# Tuning a minibinder against the ribonuclease P protein

The surface this binder covers spans a helix carrying aromatic side chains, the face of a neighboring sheet, and a stretch rich in lysine and arginine. It belongs to the protein component of a Terrabacteria-group ribonuclease P, the enzyme that trims precursor tRNA.

Target sequence: MLEKKNRLLKRKEFSYVFHRGKRFSTKLVVLNYTPTKLPQFRVGFSVSKKIGKAVIRNKVKRRMREIVRSLKNQINDQYNYVFVARAGIEVASYDEIKQSIVYCLEKCGLTKKEPN

Starting binder, a helical design of 94 residues: MSKFEEIYEEIFDKMADGNLGDAEKKELSRKYGAKLLKKGKELLRRRGIDADEIFEDLDGPEDAEVLFMVLPFIAEEEDDDDSFLAELDEILED

Predicted complex (target, then binder):
């Protein structure tokens, strides 16, 4: 289950994902991902000051966290992930952000296969 | 926005769009790579952050674009991130 503390990346894991990971971009987010030895995925979120003041950045980060939490049973556990917000995300709807995140995961083959 | 943040945002957008070319990577490394690697680690250590663990795979200045990606993330986690970014600007001035 995605609990904020149990599934959040540590600083070393962020650095490793940026350095060694693969990247996929949409208009709203950039996904970085790399294989993990952990039994379940960890995820991190980055929102630069270009997006807005601290209140806006925290709102965006919280929305991305909630979206990933809602998808946790669908996300491939063999990877760690970093989502970086792009300009424009601060005026996007929750559903637009979710669609971007889902699109990244699907295009990169990072979703679990559904049972038949 | 700080000088470091301006460079970060330009690099980030170009990397995201697939537009950061080898010439630009070499220029970033030439201009900033060695001092960001050395003085960025020193900054992290002064703040009680284990720089050697974080940059385990980044001992070369040729990875300057990755340094620009990682350091702002660390700044986002600090309570006084404006002070952290100001120190990064001082590193760029040298």
């Amino acid at each position: 289950m995605l609990e904020k503390k149990n599934r959040l990346l540590k600083r070393k894991e962020f650095s490793y994902v940026f350095h060694r990971g693969k990247r996929f971009s949409t208009k709203l987010v950039v996904l970085n991902y790399t294989p993990t030895k952990l039994p379940q995925f960890r995820v991190g979120f980055s929102v630069s000051k270009k997006i807005g003041k601290a209140v806006i950045r925290n709102k965006v980060k919280r929305r991305m966290r909630e979206i990933v939490r809602s998808l946790k049973n669908q996300i491939n556990d063999q990877y760690n992930y970093v989502f970086v917000a792009r300009a424009g995300i601060e005026v996007a709807s929750y559903d637009e952000i979710k669609q971007s995140i889902v699109y990244c995961l699907e295009k990169c083959g990072l979703t679990k296969k559904e049972p038949n | 926005m700080s000088k470091f943040e301006e460079i970060y945002e330009e690099i980030f957008d170009k990397m995201a769009d697939g537009n950061l070319g080898d010439a630009e990577k070499k220029e970033l490394s030439r201009k900033y790579g060695a001092k960001l690697l050395k003085k960025g680690k020193e900054l992290l250590r002064r703040r009680g952050i284990d720089a050697d663990e974080i940059f385990e795979d980044l001992d070369g200045p040729e990875d300057a674009e990755v340094l620009f990606m990682v350091l702002p993330f660390i700044a986002e986690e600090e309570d006084d991130d404006d002070s952290f970014l100001a120190e990064l600007d001082e590193i760029l001035e040298d």

Nothing here is measured in a lab: every structure and outcome is a computer prediction. A script picks the mutations, always in the binder, and each mutant is compared with the best design so far, the incumbent.

## 1. What do E53Q and M69Q do together?

E53, in the binder's third helix, rests against target K12, and M69, in the fourth, against target F18. Predicted binding is unchanged, so the starting design stays. Each glutamine keeps the same partner, which suggests these contacts need neither a charge nor a strictly nonpolar side chain.

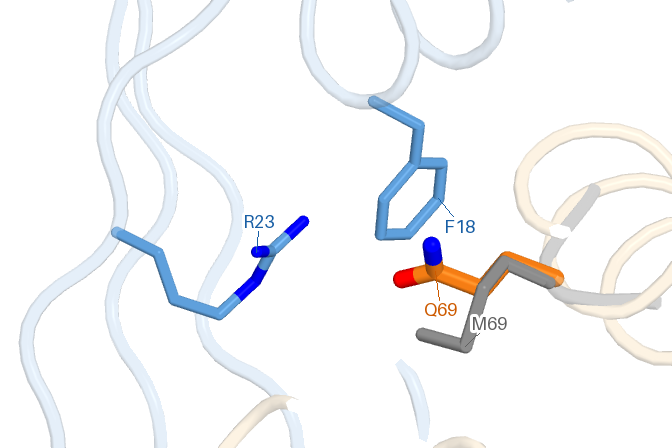
M69Q beside target F18 and R23, with the old side chain in gray, the new one in orange and target residues in blue. Dashes in these pictures mark polar contacts in a single prediction; the discussion ignores those that don't recur across predictions.

## 2. How does E77I fare?

E77, in the fourth helix, forms a salt bridge with target R11. The mutation is predicted to be deleterious and is dropped. No reliable binding pose emerges, plausibly because isoleucine cannot pair with the arginine's charge.

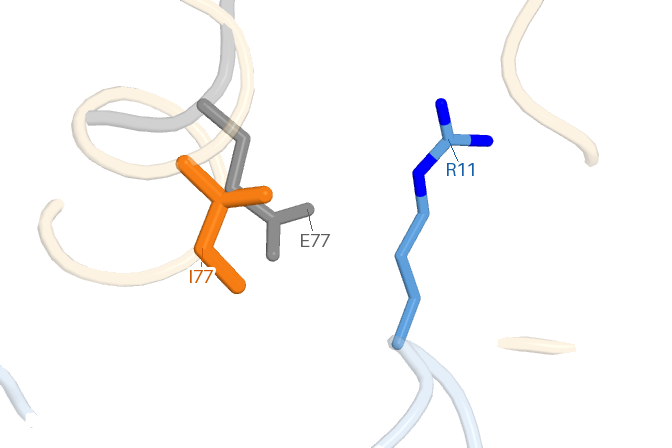
E77I with target R11.

## 3. What comes of D13T with F73V?

D13, in the first helix, pairs with target K50, while F73, in the fourth, lies against target R11 and F14. Predicted binding is improved, making this mutant the incumbent.

T13 has no lasting contact, and V73 nestles against target F14, F18 and S46. Binder E77 gains a salt bridge to target K61, D82 switches from target K49 to R57, and D89 takes up K49. The smaller valine may let its helix seat better, though neither mutation is tested alone.

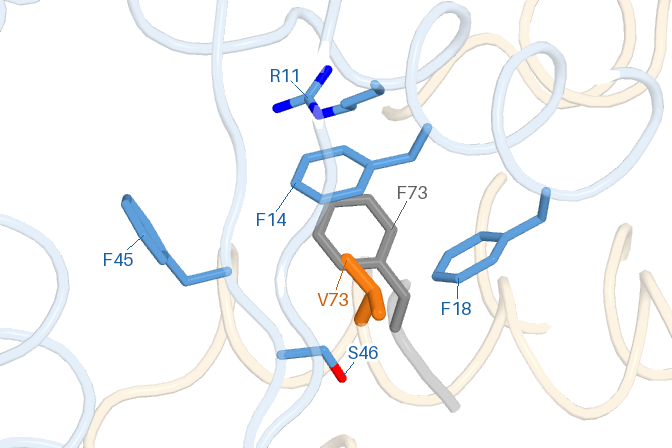
F73V among target R11, F14, F18, F45 and S46.

## 4. Does I49L make a difference?

I49 sits in a binder loop, against target R11. The swap is predicted to be beneficial and is carried forward. Leucine touches the same arginine, so the contacts don't explain the gain; its different branching may simply suit the loop.

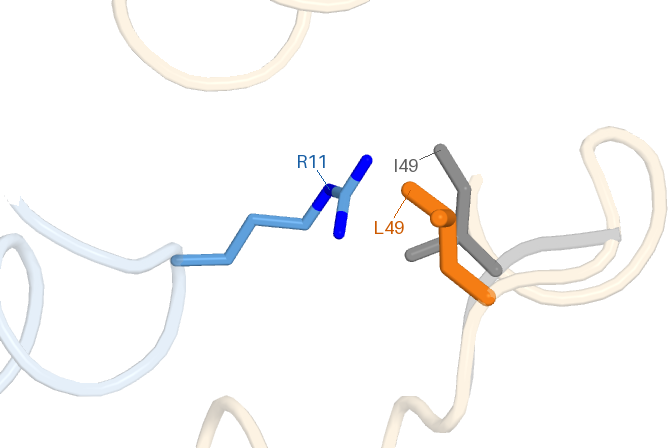
I49L next to target R11.

## 5. What happens with L58M?

L58, another loop residue, leans on target H19. Predicted binding is reduced, and the incumbent holds.

Methionine only grazes target S15 and H19. Binder D63 stops packing against H19, and binder E56 replaces E53 in packing against target K12. In this background, the flexible side chain seems to loosen the loop's fit.

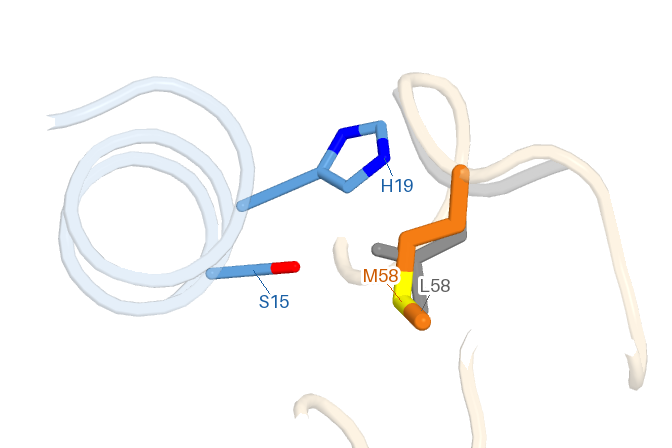
L58M with target S15 and H19.

## 6. How do E5Y and D89N play out?

E5, in the first helix, brushes target K49 and K50, and D89, in the fifth, forms a salt bridge with K49. Predicted binding is sharply reduced, so both mutations are discarded.

Y5 settles against the target's K49, but N89 hardly reaches it. Binder Y8, E76 and L85 lose contacts with target S48, K61 and K49, respectively. Removing two acids beside these lysines probably weakens the electrostatic attraction.

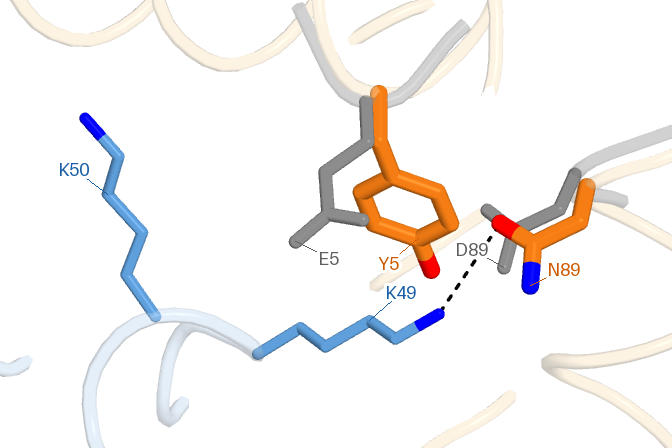
D89N and E5Y near target K49 and K50.

## 7. What is the effect of F12K?

Binder F12 extends from the first helix onto target V30, V84 and R86. Lysine here is predicted to be strongly deleterious and is not kept. The mutant finds no convincing pose, likely because it puts a positive charge on two valines and beside an arginine.

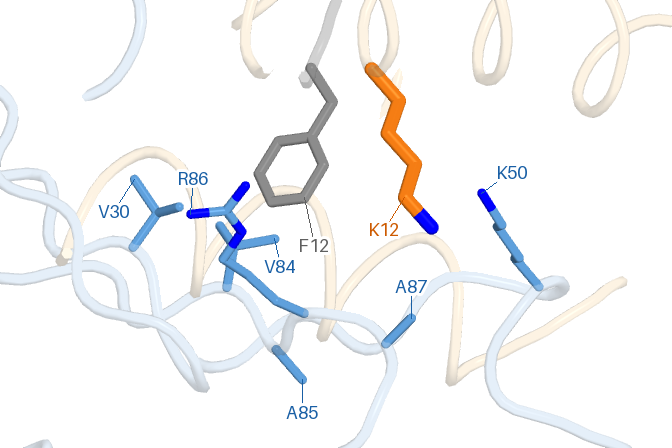
F12K, overlaid on the earlier design's pose, with target V30, K50, V84, A85, R86 and A87.

## 8. Where do N19D and D82E lead?

The binder's N19 is a loop residue with no regular target contact, and its D82, in the fifth helix, pairs with target R57. Predicted binding is improved, and both mutations join the incumbent.

D19 still has no partner. E82 keeps the salt bridge and also reaches target A54. That extra reach could help, as could more negative charge facing a basic target; the effects aren't separated.

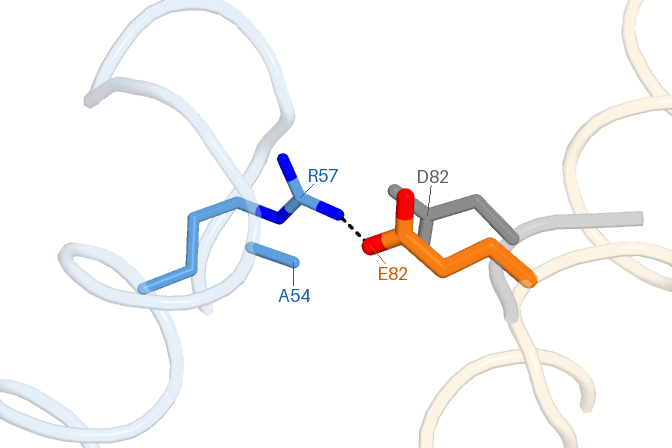
D82E with target A54 and R57.

## 9. What about I54M plus D59H?

Binder I54, in the third helix, lies on target R11 and makes a backbone hydrogen bond to target S15. In the following loop, D59 skims target H19. The pair is predicted to be highly deleterious and is set aside.

M54 keeps the hydrogen bond but shifts to target K10, and H59 has no stable contact. Binder V70 and I74 gain contact with target F14, but L49 and I74 leave target R11, and D57 loses its backbone bond to target H19. Disrupted packing around R11 may be the cost, or the lost acid.

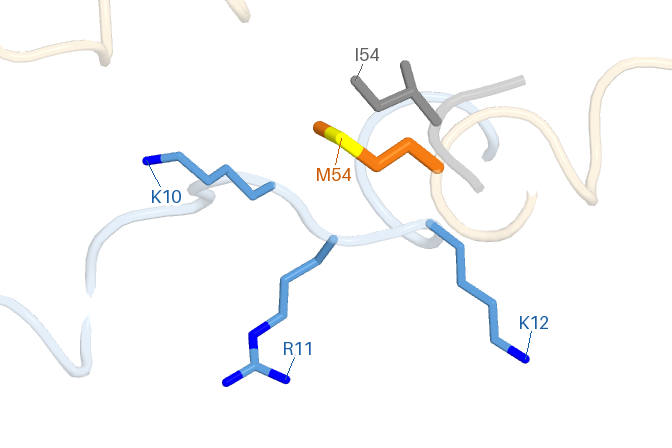
I54M beside target K10, R11 and K12.

## 10. How does the binder respond to F12M and D57N?

Binder F12 covers target V30, V84 and R86. The binder's loop residue D57 touches target Y16, hydrogen-bonds to H19 and forms a salt bridge with R20. Predicted binding is greatly reduced, leaving the incumbent in place.

M12 reaches only target V84. N57 keeps Y16 and the backbone bond to H19, but loses the other H19 bond and the salt bridge. Binder E76 also leaves target S46, gaining target R57. Either the missing ring or the missing charge could account for the drop.

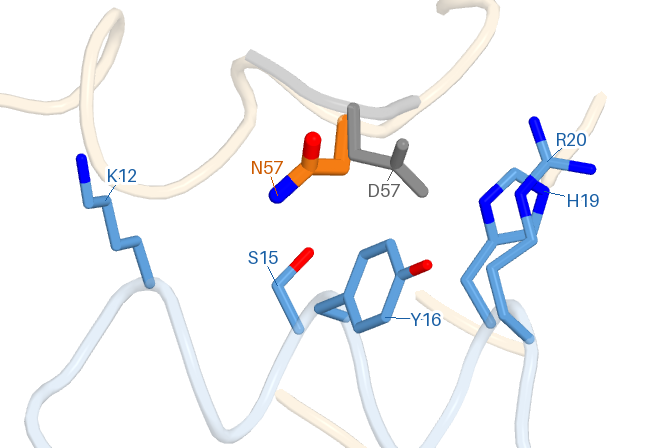
D57N among target K12, S15, Y16, H19 and R20.

## 11. What follows from E5K and V73I?

In the incumbent, E5 forms a salt bridge with target K49, and V73 fits against target F14, F18 and S46. This combination is predicted to be very deleterious and goes no further.

No dependable pose is found. Repulsion between the new lysine and target K49 is a likely cause. Isoleucine may contribute, but bulk alone is a weak explanation, since the starting design accommodates phenylalanine there.

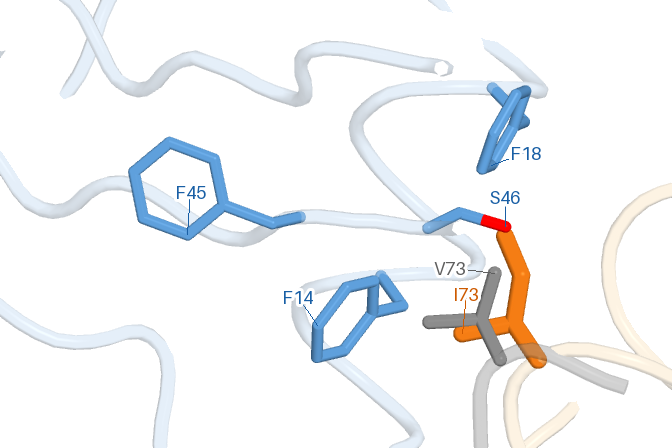
V73I with target F14, F18, F45 and S46.

## 12. Do D59E and P72S matter?

D59 makes glancing contact with target H19, and P72, in the fourth helix, has no consistent partner. Together the mutations are predicted to be beneficial, and both are adopted.

Neither new residue holds a contact. Binder E77 and D81 gain salt bridges to target R11 and K49, while binder Y8, V70 and E77 lose packing against target S48, F18 and F14, respectively. Replacing a proline may regularize the helix, an indirect effect that this pair cannot isolate.

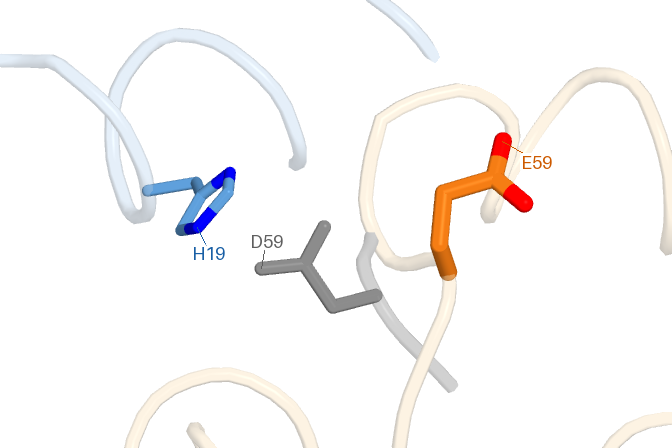
D59E near target H19.

## 13. What do A16E and E82Y bring?

Binder A16, in the first helix, hydrogen-bonds through its backbone to target S25 and sits against R86. Binder E82 now only brushes target K49. Predicted binding is severely reduced, and the mutant is rejected.

It has no trustworthy pose. Glutamate may be too large where the binder's backbone approaches the sheet, and tyrosine removes an acid near the basic stretch. Either could be responsible.

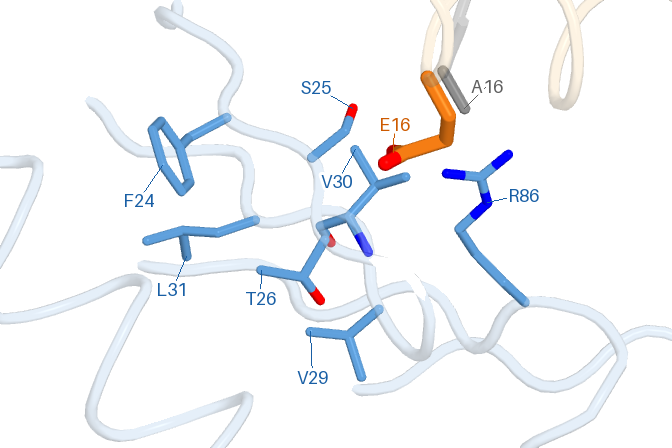
A16E, overlaid on the earlier design's pose, with target residues including S25, V30 and R86.

## 14. How does L58M fare alongside E78Y?

L58 rests on target H19, and E78, in the loop after the fourth helix, currently has no firm contact. Predicted binding is improved, so this mutant takes over.

M58 now sits properly against H19, while Y78 has no lasting partner. Binder D79 gains a salt bridge to target R57 as D81 loses its own to target K49. Since L58M alone is deleterious in mutant 5, the difference presumably comes from E78Y or the mutations adopted in between.

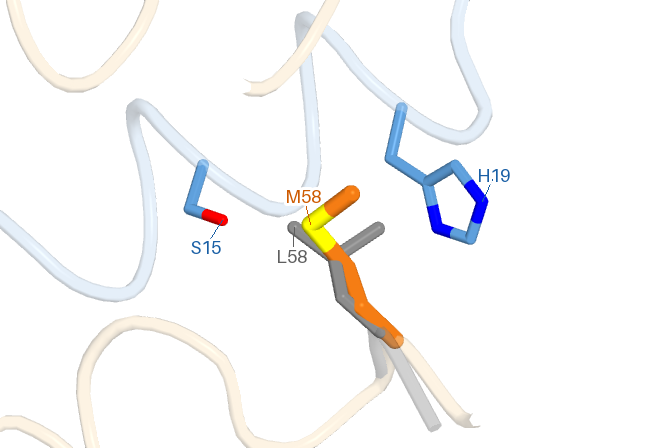
L58M with target S15 and H19.

## 15. What does L85V change?

L85, in the fifth helix, lies against target K49. The mutation is predicted to be neutral, and leucine stays. The shorter valine loses the contact, but binder E5 gains a salt bridge to that lysine, perhaps compensating.

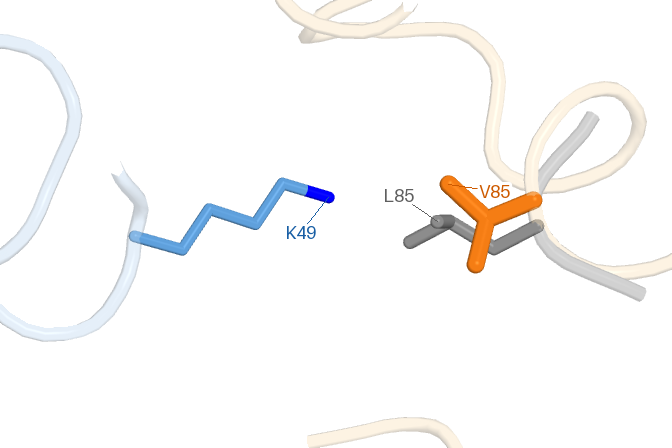
L85V near target K49.

## 16. What if E59D accompanies L85V?

E59 has no steady partner, and L85 touches target K49. Predicted binding is reduced, and neither mutation is kept.

D59 also lacks a partner, V85 just grazes K49, and binder E5 again pairs with that lysine. Because L85V alone is neutral, suspicion falls on E59D, though the contacts don't show why.

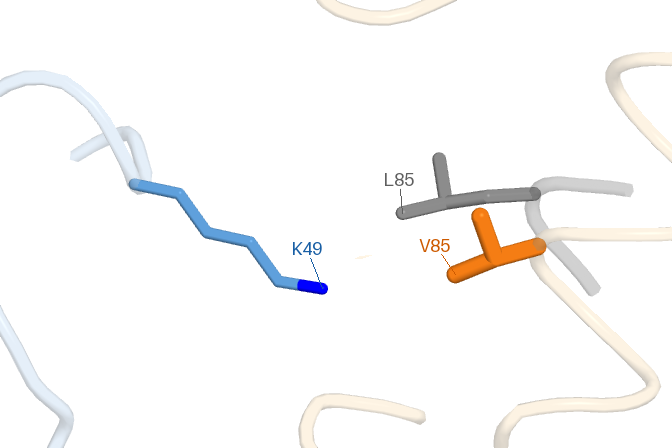
L85V beside target K49.

## 17. Does K39R have an effect?

K39, in the binder's second helix, makes no sustained contact with the target. Arginine is predicted to be strongly deleterious, so the incumbent remains. R39 makes no such contact either, and the interface offers no explanation.

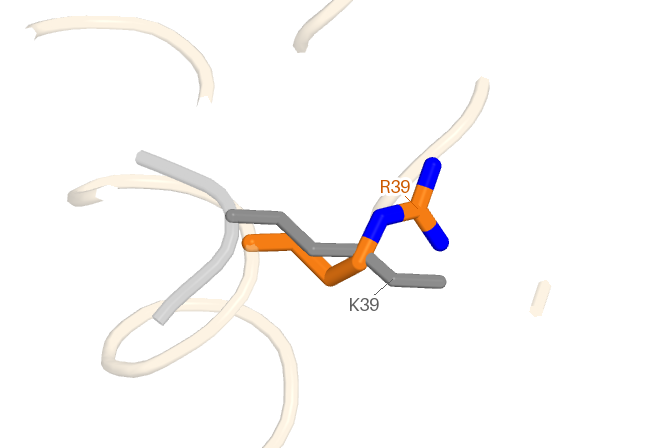
K39R, with no target residue close enough to draw.

## 18. What do K39R and L85V do as a pair?

K39 lies away from the target, while L85 meets target K49. Predicted binding is unchanged, and the incumbent is retained.

R39 stays out of contact and V85 scarcely touches K49. Binder E5 gains a salt bridge to that lysine, and binder E77 packs against target R11. Why the K39R penalty vanishes is unclear, which argues against reading much into mutant 17.

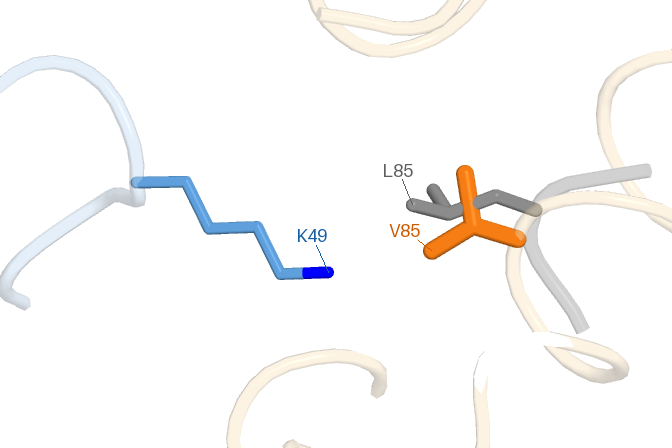
L85V with target K49.

## 19. How do M58I and E76D turn out?

M58 leans on target H19. E76, in the fourth helix, lies along target S46 and V47, hydrogen-bonds to S46 and the V47 backbone, and pairs with target K61. Predicted binding is greatly reduced, and the mutations are dropped.

I58 leaves H19 and only skims target S15. D76 keeps just the salt bridge, apparently too short to reach the strand. Both positions lose contacts, so neither takes the blame alone.

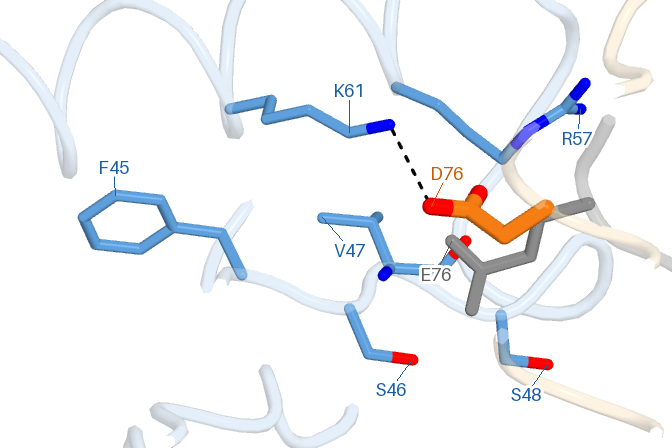
E76D among target F45, S46, V47, S48, R57 and K61.

## What this target wants from a binder

The best design overall is mutant 14, carrying D13T, N19D, I49L, L58M, D59E, P72S, F73V, E78Y and D82E. Its interface is confidently modelled, and its predicted binding is greatly improved over the start.

Final sequence: MSKFEEIYEEIFTKMADGDLGDAEKKELSRKYGAKLLKKGKELLRRRGLDADEIFEDMEGPEDAEVLFMVLSVIAEEYDDDESFLAELDEILED

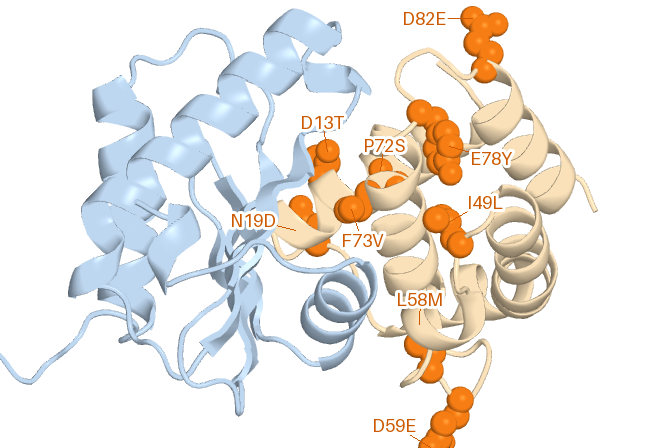
The whole final complex, with the target in pale blue, the binder in pale orange and side chains that differ from the start as orange spheres.

On the target's sheet, the predictions favor an aromatic ring at binder position 12, covering V30, V84 and R86, and probably a small residue at binder position 16. Along the target's helix they favor nonpolar packing: binder L49 and I54 on R11, V73 on F14 and F18, and leucine or methionine at 58 on H19, depending on context.

Around those patches, they favor well-placed acids: binder D57 for target H19 and R20, E77 for target R11, and a full-length glutamate at 76 for target S46, V47 and K61. Binder positions 53, 69 and 85 look more forgiving.

The changes to avoid are lysine at binder position 12, stripping acids from around target K49, and neutralizing or shortening the acids that anchor the interface. Much of this evidence comes from paired mutations, and not every acid is needed: D13 and E78 are both replaced in mutants with improved predicted binding.